# Fitting a nanobody to a polar surface of KptA

How does a small protein hold on to a surface that water already suits so well? The site on KptA, a putative RNA 2'-phosphotransferase from Nostoc, is largely helical and rich in charged and polar side chains. A binder has to replace the water it displaces from them with hydrogen bonds and salt bridges of its own. Every structure and binding effect described here comes from computation, not from measurement at the bench.

The target: MSDSRLVKISKYLSKYLRHTPDAIGIKLAPSGWVAVDELLTACAKNKFPISRQKLEAVVESNEKQRFSFDSTGTLIRANQGHSIKVDLQVSAQ

The starting nanobody (VHH): DVQLQASGGGSVQAGGSLRLSCVASQNILNFNVLGWYRQVPGSQRERVALIWDDGTFYAGSVEGRFTISRDNAKNSIYLQMNNLKPEDSAVYYCRAVNGRGYWGQGTQVTVSS

This is the structural model for those sequences.
């Protein structure tokens, strides 16, 4: 598949789910998870709106499996490749 | 509760064609992505074809030979398989995704040389 829009979305998501989530105002939970609705809202505010359908098409079609939904479909994460430290403030000790 | 019933499998000689159908128990407009996967015993399921409102995806091994389509009125998706090869032999599963993913029970395709 060579849909350039899905490639652009995949690259956009990789940047903010692996490297600079705070640049669009999201904060990752332990293991990199974020709420789908929070992500989509943040993307729209950052002038890059992504429909839920396009998000799911990116996740489902990605041959390298860069992203996953959780079992409920309400959380999403990049599966690996993070350059940021896990936010230790979510570890309630 | 989502049920997906796949049918249309069977035996065919190499070079032949088959058309798979999958009927969903609810309106397929409720799903964001629909598709077909296949599995050979002892291997993981592999992605064959996906469809959404404005796009499709095909695995490289089937591109140009297989076509995914849908009929919203019949709550169905289809896989037209042309120029079949023995390596296309597998159990074919339909899949529907709406945050969660759902699987059908599968239909066997056997291609003999």
């Amino acid at each position: 598949m060579s849909d350039s829009r899905l490639v652009k979305i995949s690259k956009y998501l990789s940047k903010y789910l692996r490297h600079t989530p705070d640049a669009i105002g999201i904060k990752l939970a332990p293991s990199g998870w974020v709420a789908v609705d929070e992500l989509l809202t943040a993307c729209a505010k950052n002038k890059f709106p992504i429909s839920r359908q396009k998000l799911e098409a990116v996740v489902e079609s990605n041959e390298k499996q860069r992203f996953s939904f959780d079992s409920t479909g309400t959380l999403i994460r990049a599966n690996q490749g993070h350059s940021i430290k896990v936010d230790l403030q979510v570890s309630a000790q | 509760d989502v049920q997906l019933q796949a049918s249309g499998g069977g035996s065919v000689q190499a070079g032949g064609s088959l058309r798979l159908s999958c009927v969903a128990s609810q309106n397929i407009l409720n799903f964001n992505v629909l598709g077909w996967y296949r599995q050979v015993p002892g291997s993981q399921r592999e992605r064959v074809a996906l469809i959404w409102d404005d796009g499709t995806f095909y695995a490289g091994s089937v591109e140009g030979r297989f076509t995914i389509s849908r009929d919203n009125a019949k709550n169905s998706i289809y896989l037209q398989m042309n120029n079949l090869k023995p390596e296309d032999s597998a159990v074919y599963y339909c899949r529907a995704v709406n945050g969660r993913g759902y699987w059908g029970q599968g239909t066997q395709v056997t291609v003999s040389s």

Residues are numbered sequentially along each chain, not by an antibody scheme. The nanobody's CDR loops and neighboring framework face the target helix running from Arg52 to Ser61. Each candidate is made from, and compared with, the best design so far, which we call the template.

## Candidate 1: R95H

Does R95H make the binder stick better to the target?

Result: No, it is predicted to make binding worse. In the template, CDR3 Arg95 packs against the target's Glu60 and forms a salt bridge with it. Histidine is shorter and mostly neutral, so it probably cannot keep that pairing, and the model finds no reliable placement for this candidate.

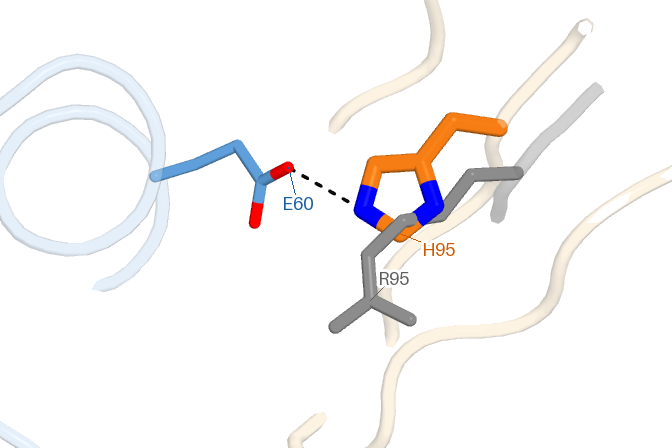
R95H beside Glu60, with the old side chain in gray, the new one in orange and target residues in blue. These views use one predicted model apiece and draw its polar contacts as dashes; a bond that most other predictions lack is treated as absent in the text.

## Candidate 2: F57D+R100K

What is the expected binding outcome of F57D+R100K?

Result: Probably improved binding. CDR2 Phe57 lies against the target's Ser61 and Glu63, whereas Asp57 hydrogen-bonds to Ser2 and packs against Ser2 and Leu6. CDR3 position 100 only grazes the target's Ser71 loop, as either arginine or lysine.

Framework Arg47 gains a salt bridge to the target's Glu63 but loses its hydrogen bond to the Glu60 backbone, and CDR1 gives up some contact with the helix. Aspartate may suit the polar N-terminus, though neither mutation is isolated here. Both enter the template.

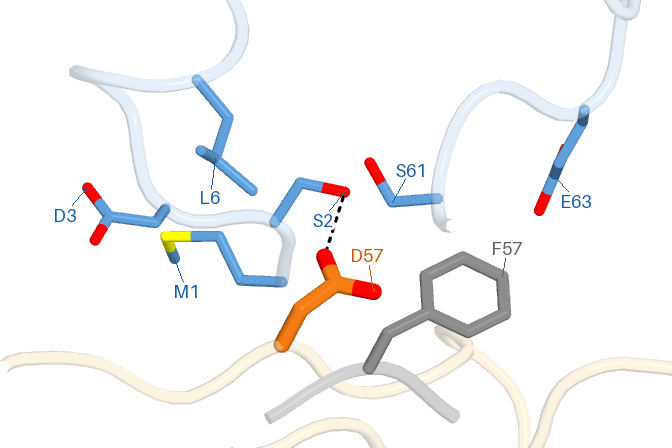
F57D with the target's Ser2, Leu6, Ser61 and Glu63.

## Candidate 3: F31G+D57N

Does F31G+D57N compromise recognition of the target?

Result: Yes, predicted recognition is severely compromised, and no dependable complex emerges. CDR1 Phe31 only brushes the target's Gln53, but glycine could loosen the loop. Asparagine removes the charge from the binder's Asp57, which bonds to Ser2. Either change could be responsible.

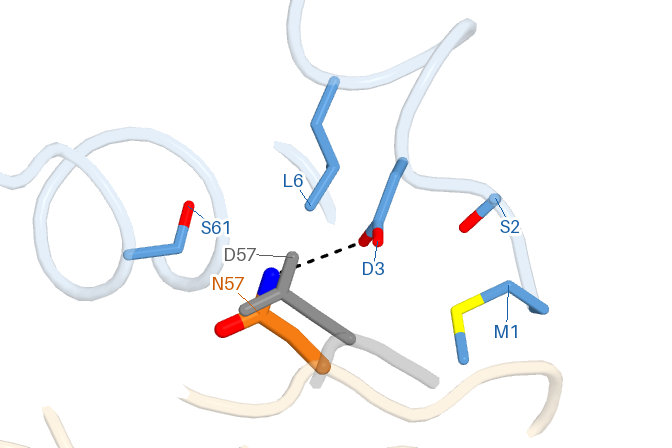
D57N near the target's Met1, Ser2, Asp3 and Leu6.

## Candidate 4: L50Y+K100H

Would L50Y+K100H give a tighter hold on the target?

Result: No, the predicted hold is far weaker, with the binder's position left uncertain. CDR2 Leu50 rests on the target's Glu60 and Ser61, where a tyrosine ring may be too bulky. Lys100 in CDR3 hardly meets Ser71, though its replacement cannot be cleared of blame.

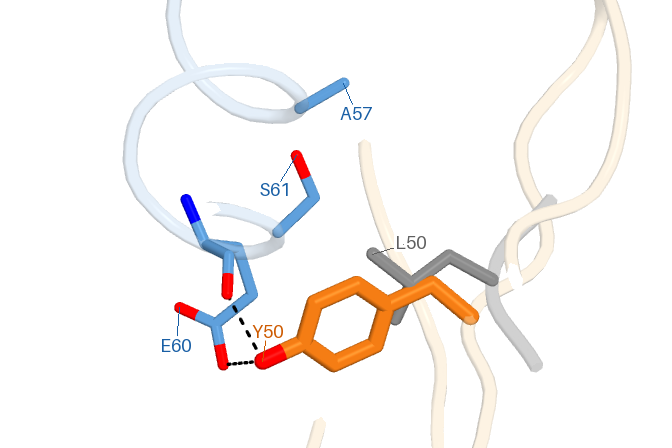
L50Y facing the target's Ala57, Glu60 and Ser61.

## Candidate 5: R95H

What should we expect from R95H on the present template?

Result: Probably greatly diminished binding. Again the binder's Arg95 surrenders its salt bridge to the target's Glu60, and again no trustworthy arrangement appears. A loss on both templates suggests that the arginine itself matters.

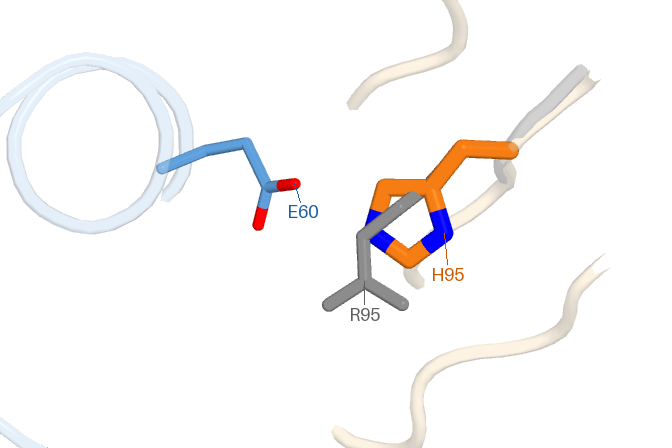
R95H overlaid on the template's pose, beside the target's Glu60.

## Candidate 6: Y58M+V97K

Does Y58M+V97K interfere with recognition?

Result: Yes, recognition is predicted to suffer. CDR2 Tyr58 skims the target's Met1 and Ser2, while CDR3 Val97 packs against Glu60. Lysine looks a natural partner for that glutamate, but the complex is too uncertain to show a pairing, and we cannot separate its effect from the loss of tyrosine.

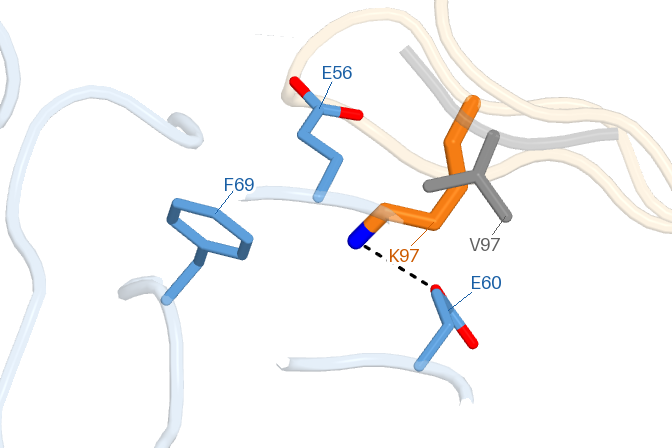
V97K near the target's Glu56, Glu60 and Phe69.

## Candidate 7: W52L

Does W52L help the binder stick?

Result: No, it makes predicted binding much worse. CDR2 Trp52 covers the target's Leu6 and Ala57, a hydrophobic patch amid polar neighbors. Leucine is also hydrophobic but probably too small to span it, and the model cannot dock this candidate with confidence.

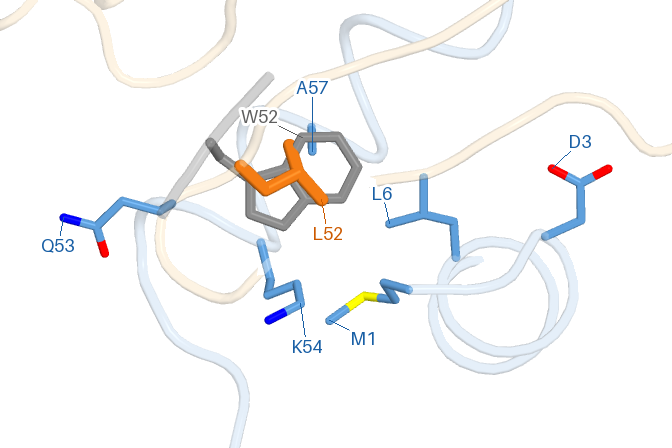
W52L among the target's Leu6, Gln53, Lys54 and Ala57.

## Candidate 8: V97L+G99N

How is binding expected to respond to V97L+G99N?

Result: It probably falls sharply, and no clear binding mode remains. In the template's CDR3, Val97 rests on the target's Glu60 and the Gly99 backbone hydrogen-bonds to Glu56. Glycine permits backbone shapes that other residues resist, so asparagine may disturb this bond, although leucine could also contribute.

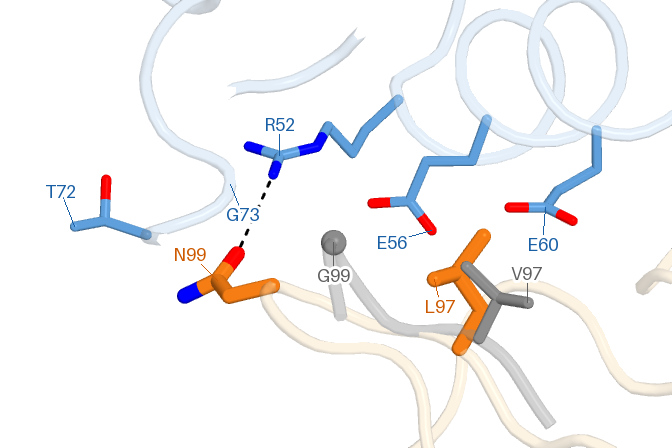
V97L+G99N with the target's Arg52, Glu56, Glu60 and Thr72.

## Candidate 9: D54F+R95S

Is recognition compromised by D54F+R95S?

Result: Yes, heavily, according to the prediction, which settles on no convincing complex. CDR2 Asp54 sits at the edge of the target's Arg5 and Lys54, and phenylalanine offers them no countercharge. Serine at binder position 95 cannot form the salt bridge to Glu60. Given the R95H results, that loss alone might suffice.

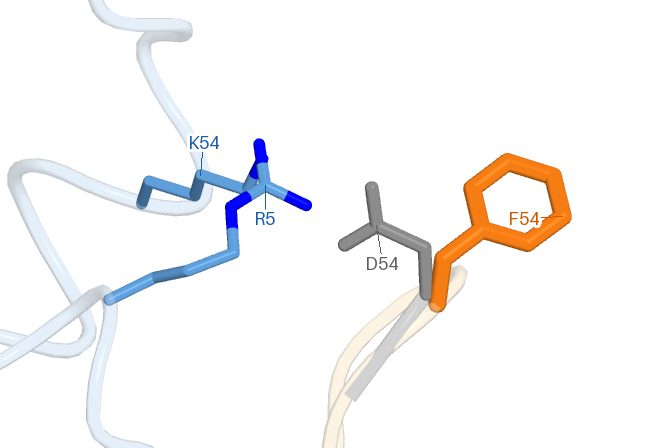
D54F overlaid on the template's pose, near the target's Arg5 and Lys54.

## Candidate 10: L50R

Does L50R strengthen the binder's grip?

Result: No, the modelled grip is far weaker, and its geometry is unresolved. The binder's Leu50 packs against the target's Glu60 and Ser61. Arginine offers a complementary charge, but probably crowds this close fit, where the binder's Arg95 already pairs with the glutamate.

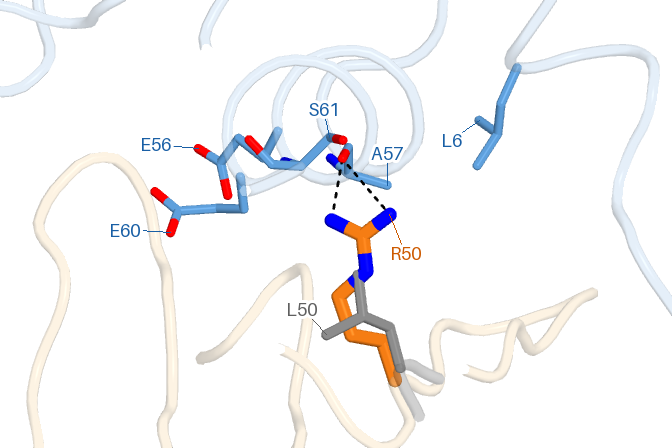
L50R facing the target's Glu56, Ala57, Glu60 and Ser61.

## Candidate 11: D57K

What is the likely effect of D57K on binding?

Result: Probably diminished binding. The binder's Asp57 engages the target's Ser2 and Leu6, whereas lysine makes only glancing contact with Asp3 and Ser61. Binder Asn32 and Arg47 recover hydrogen bonds to Gln53 and Glu60, while Asp53 loses a backbone bond to Gln53. This isolated mutation suggests that a short acidic side chain fits the N-terminus better than a long basic one.

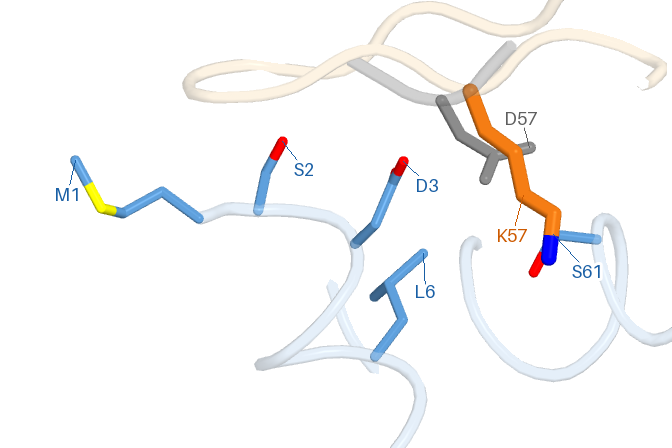
D57K with the target's Ser2, Asp3, Leu6 and Ser61.

## Candidate 12: R95H+N98V

Does R95H+N98V impair recognition of the target?

Result: Yes, predicted recognition is badly impaired, with no credible placement. CDR3 Asn98 has only slight contact with the target's Glu56. Whatever valine does there, it does not make up for replacing Arg95, the binder's salt-bridge partner for Glu60.

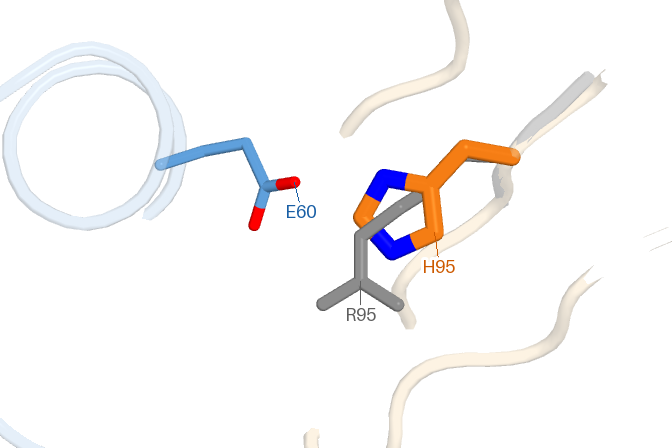
R95H overlaid on the template's pose, next to the target's Glu60.

## Candidate 13: L50I

Does L50I make the binder stick more firmly?

Result: No, predicted binding stays roughly where it was. Isoleucine keeps leucine's packing on the target's Glu60 and Ser61 and adds Ala57. Small gains at binder Asn32, Val33 and Asp57 bring no clear advantage. The position appears to accept a hydrophobic side chain of this size, and the template keeps Leu50.

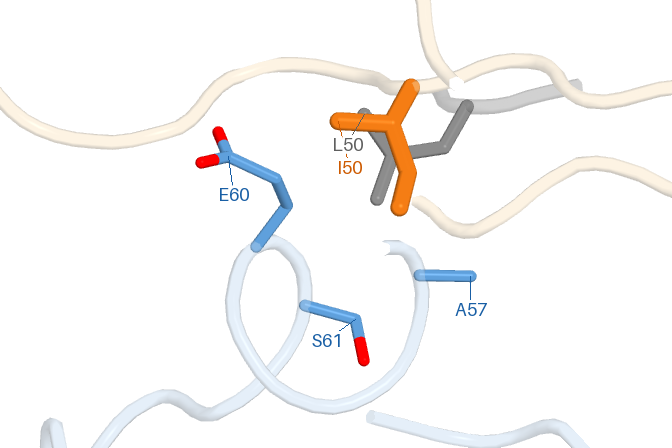
L50I against the target's Ala57, Glu60 and Ser61.

## Candidate 14: L50Y+Y58W

What outcome do we expect for L50Y+Y58W?

Result: Probably much weaker binding, without a well-defined complex. Both CDR2 side chains grow: Leu50 sits on the target's Glu60 and Ser61, and Tyr58 lies at the fringe of Met1 and Ser2. Both Tyr50 candidates fare poorly, which fits crowding, though neither tests tyrosine alone.

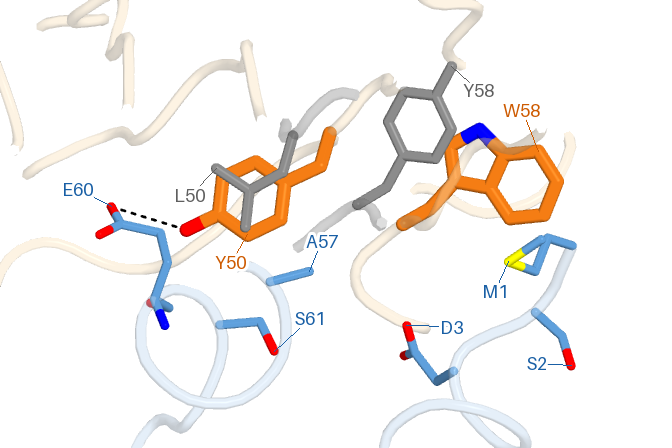
L50Y+Y58W near the target's Met1, Ser2, Glu60 and Ser61.

## Candidate 15: F31I

Does F31I compromise recognition?

Result: No, predicted recognition improves. Like phenylalanine, isoleucine at this CDR1 position scarcely reaches the target's Gln53, so its own contacts do not explain the gain.

Elsewhere, binder Asn32 regains its backbone hydrogen bond to Gln53, and Asp54 gains a backbone hydrogen bond and a salt bridge to Arg5. Binder Asp53 loses its backbone bond to Gln53, and Asp57 its bond to Ser2. The loops may be settling differently. Ile31 joins the template.

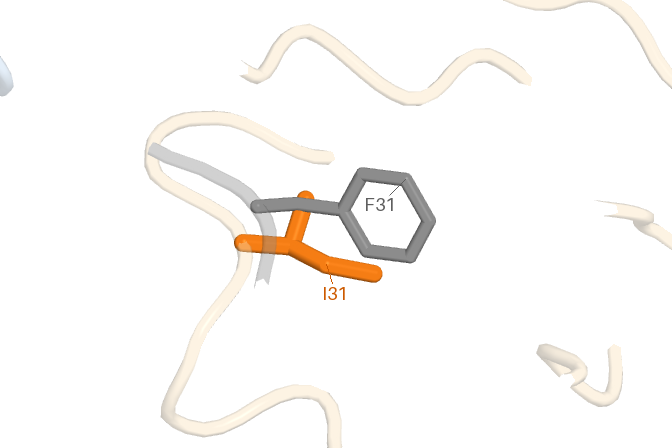
F31I, with no target residue close enough to be drawn.

## Candidate 16: D54N+G99L

Does D54N+G99L improve adhesion to the target?

Result: No, binding is predicted to be far worse, and the docking becomes unreliable. Asparagine removes the charge that the binder's Asp54 now pairs with the target's Arg5 and Lys54. Leucine replaces Gly99, whose backbone bonds to Glu56. Either could account for the drop.

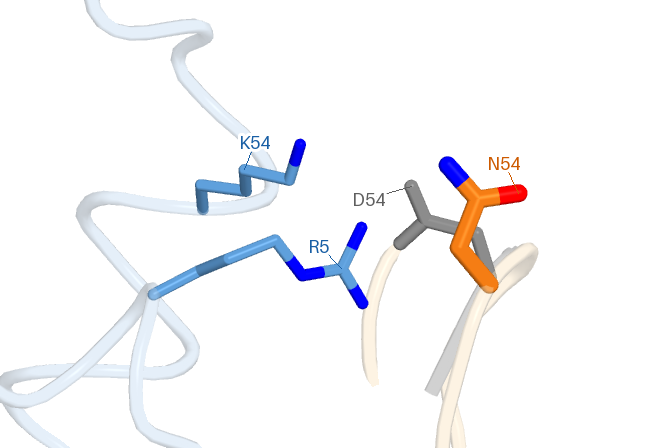
D54N overlaid on the template's pose, beside the target's Arg5 and Lys54.

## Candidate 17: V97R

What is the expected binding outcome of V97R?

Result: Probably greatly improved binding. CDR3 Val97 by now packs against the target's Glu56 and Glu60. Arginine keeps that packing, extends to Phe69 and adds a salt bridge to Glu60, while binder Asp54 loses its backbone bond to Arg5.

Reach and a broad, flat charged group probably work together here. Charge alone may not be enough, since the Lys97 candidate fares worse, although it also carries Y58M. Arg97 is kept.

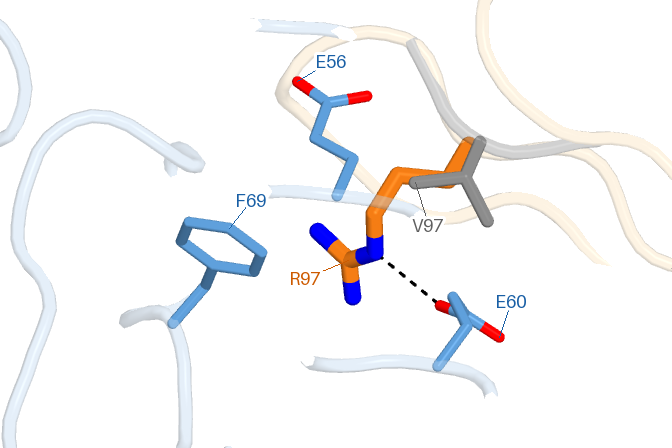
V97R with the target's Glu56, Glu60 and Phe69.

## What this target asks of a binder

The best design carries F31I+F57D+V97R+R100K and is predicted to bind far better than the starting nanobody, with a confidently modelled interface.

Its sequence: DVQLQASGGGSVQAGGSLRLSCVASQNILNINVLGWYRQVPGSQRERVALIWDDGTDYAGSVEGRFTISRDNAKNSIYLQMNNLKPEDSAVYYCRARNGKGYWGQGTQVTVSS

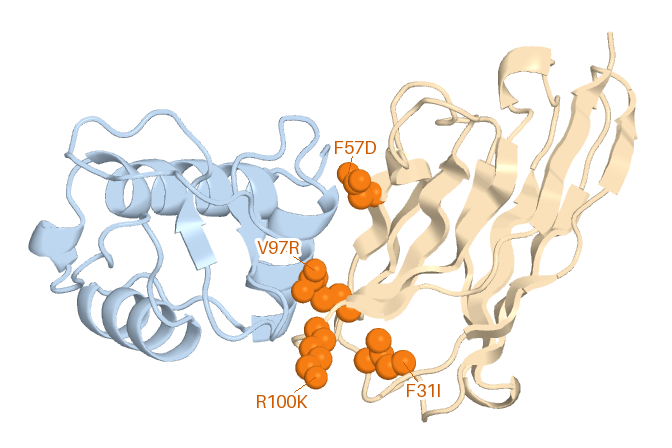
The final complex, with the target in pale blue, the binder in pale orange and the mutated side chains as orange spheres.

The predictions favor building around the target's Glu60, with salt bridges from binder Arg95 and Arg97 and a hydrogen bond from framework Tyr37. Along the same helix, binder Asn32, Asp53 and the Gly99 backbone supply hydrogen bonds to Gln53 and Glu56. At the edges, binder Arg47 pairs with Glu63, Asp54 pairs with Lys54, and Asp57 bonds to the Met1 backbone.

They also favor closely sized hydrophobic side chains on the binder: tryptophan at 52 over the target's Leu6 and Ala57, and leucine or isoleucine at 50. Isoleucine is preferred to phenylalanine at 31, apparently for indirect reasons.

The computed outcomes argue against replacing Arg95, shrinking Trp52, putting arginine at 50 or placing lysine at 57. Tyrosine at 50 and replacements for Asp54 or Gly99 also look unfavorable, although those appear only alongside other mutations.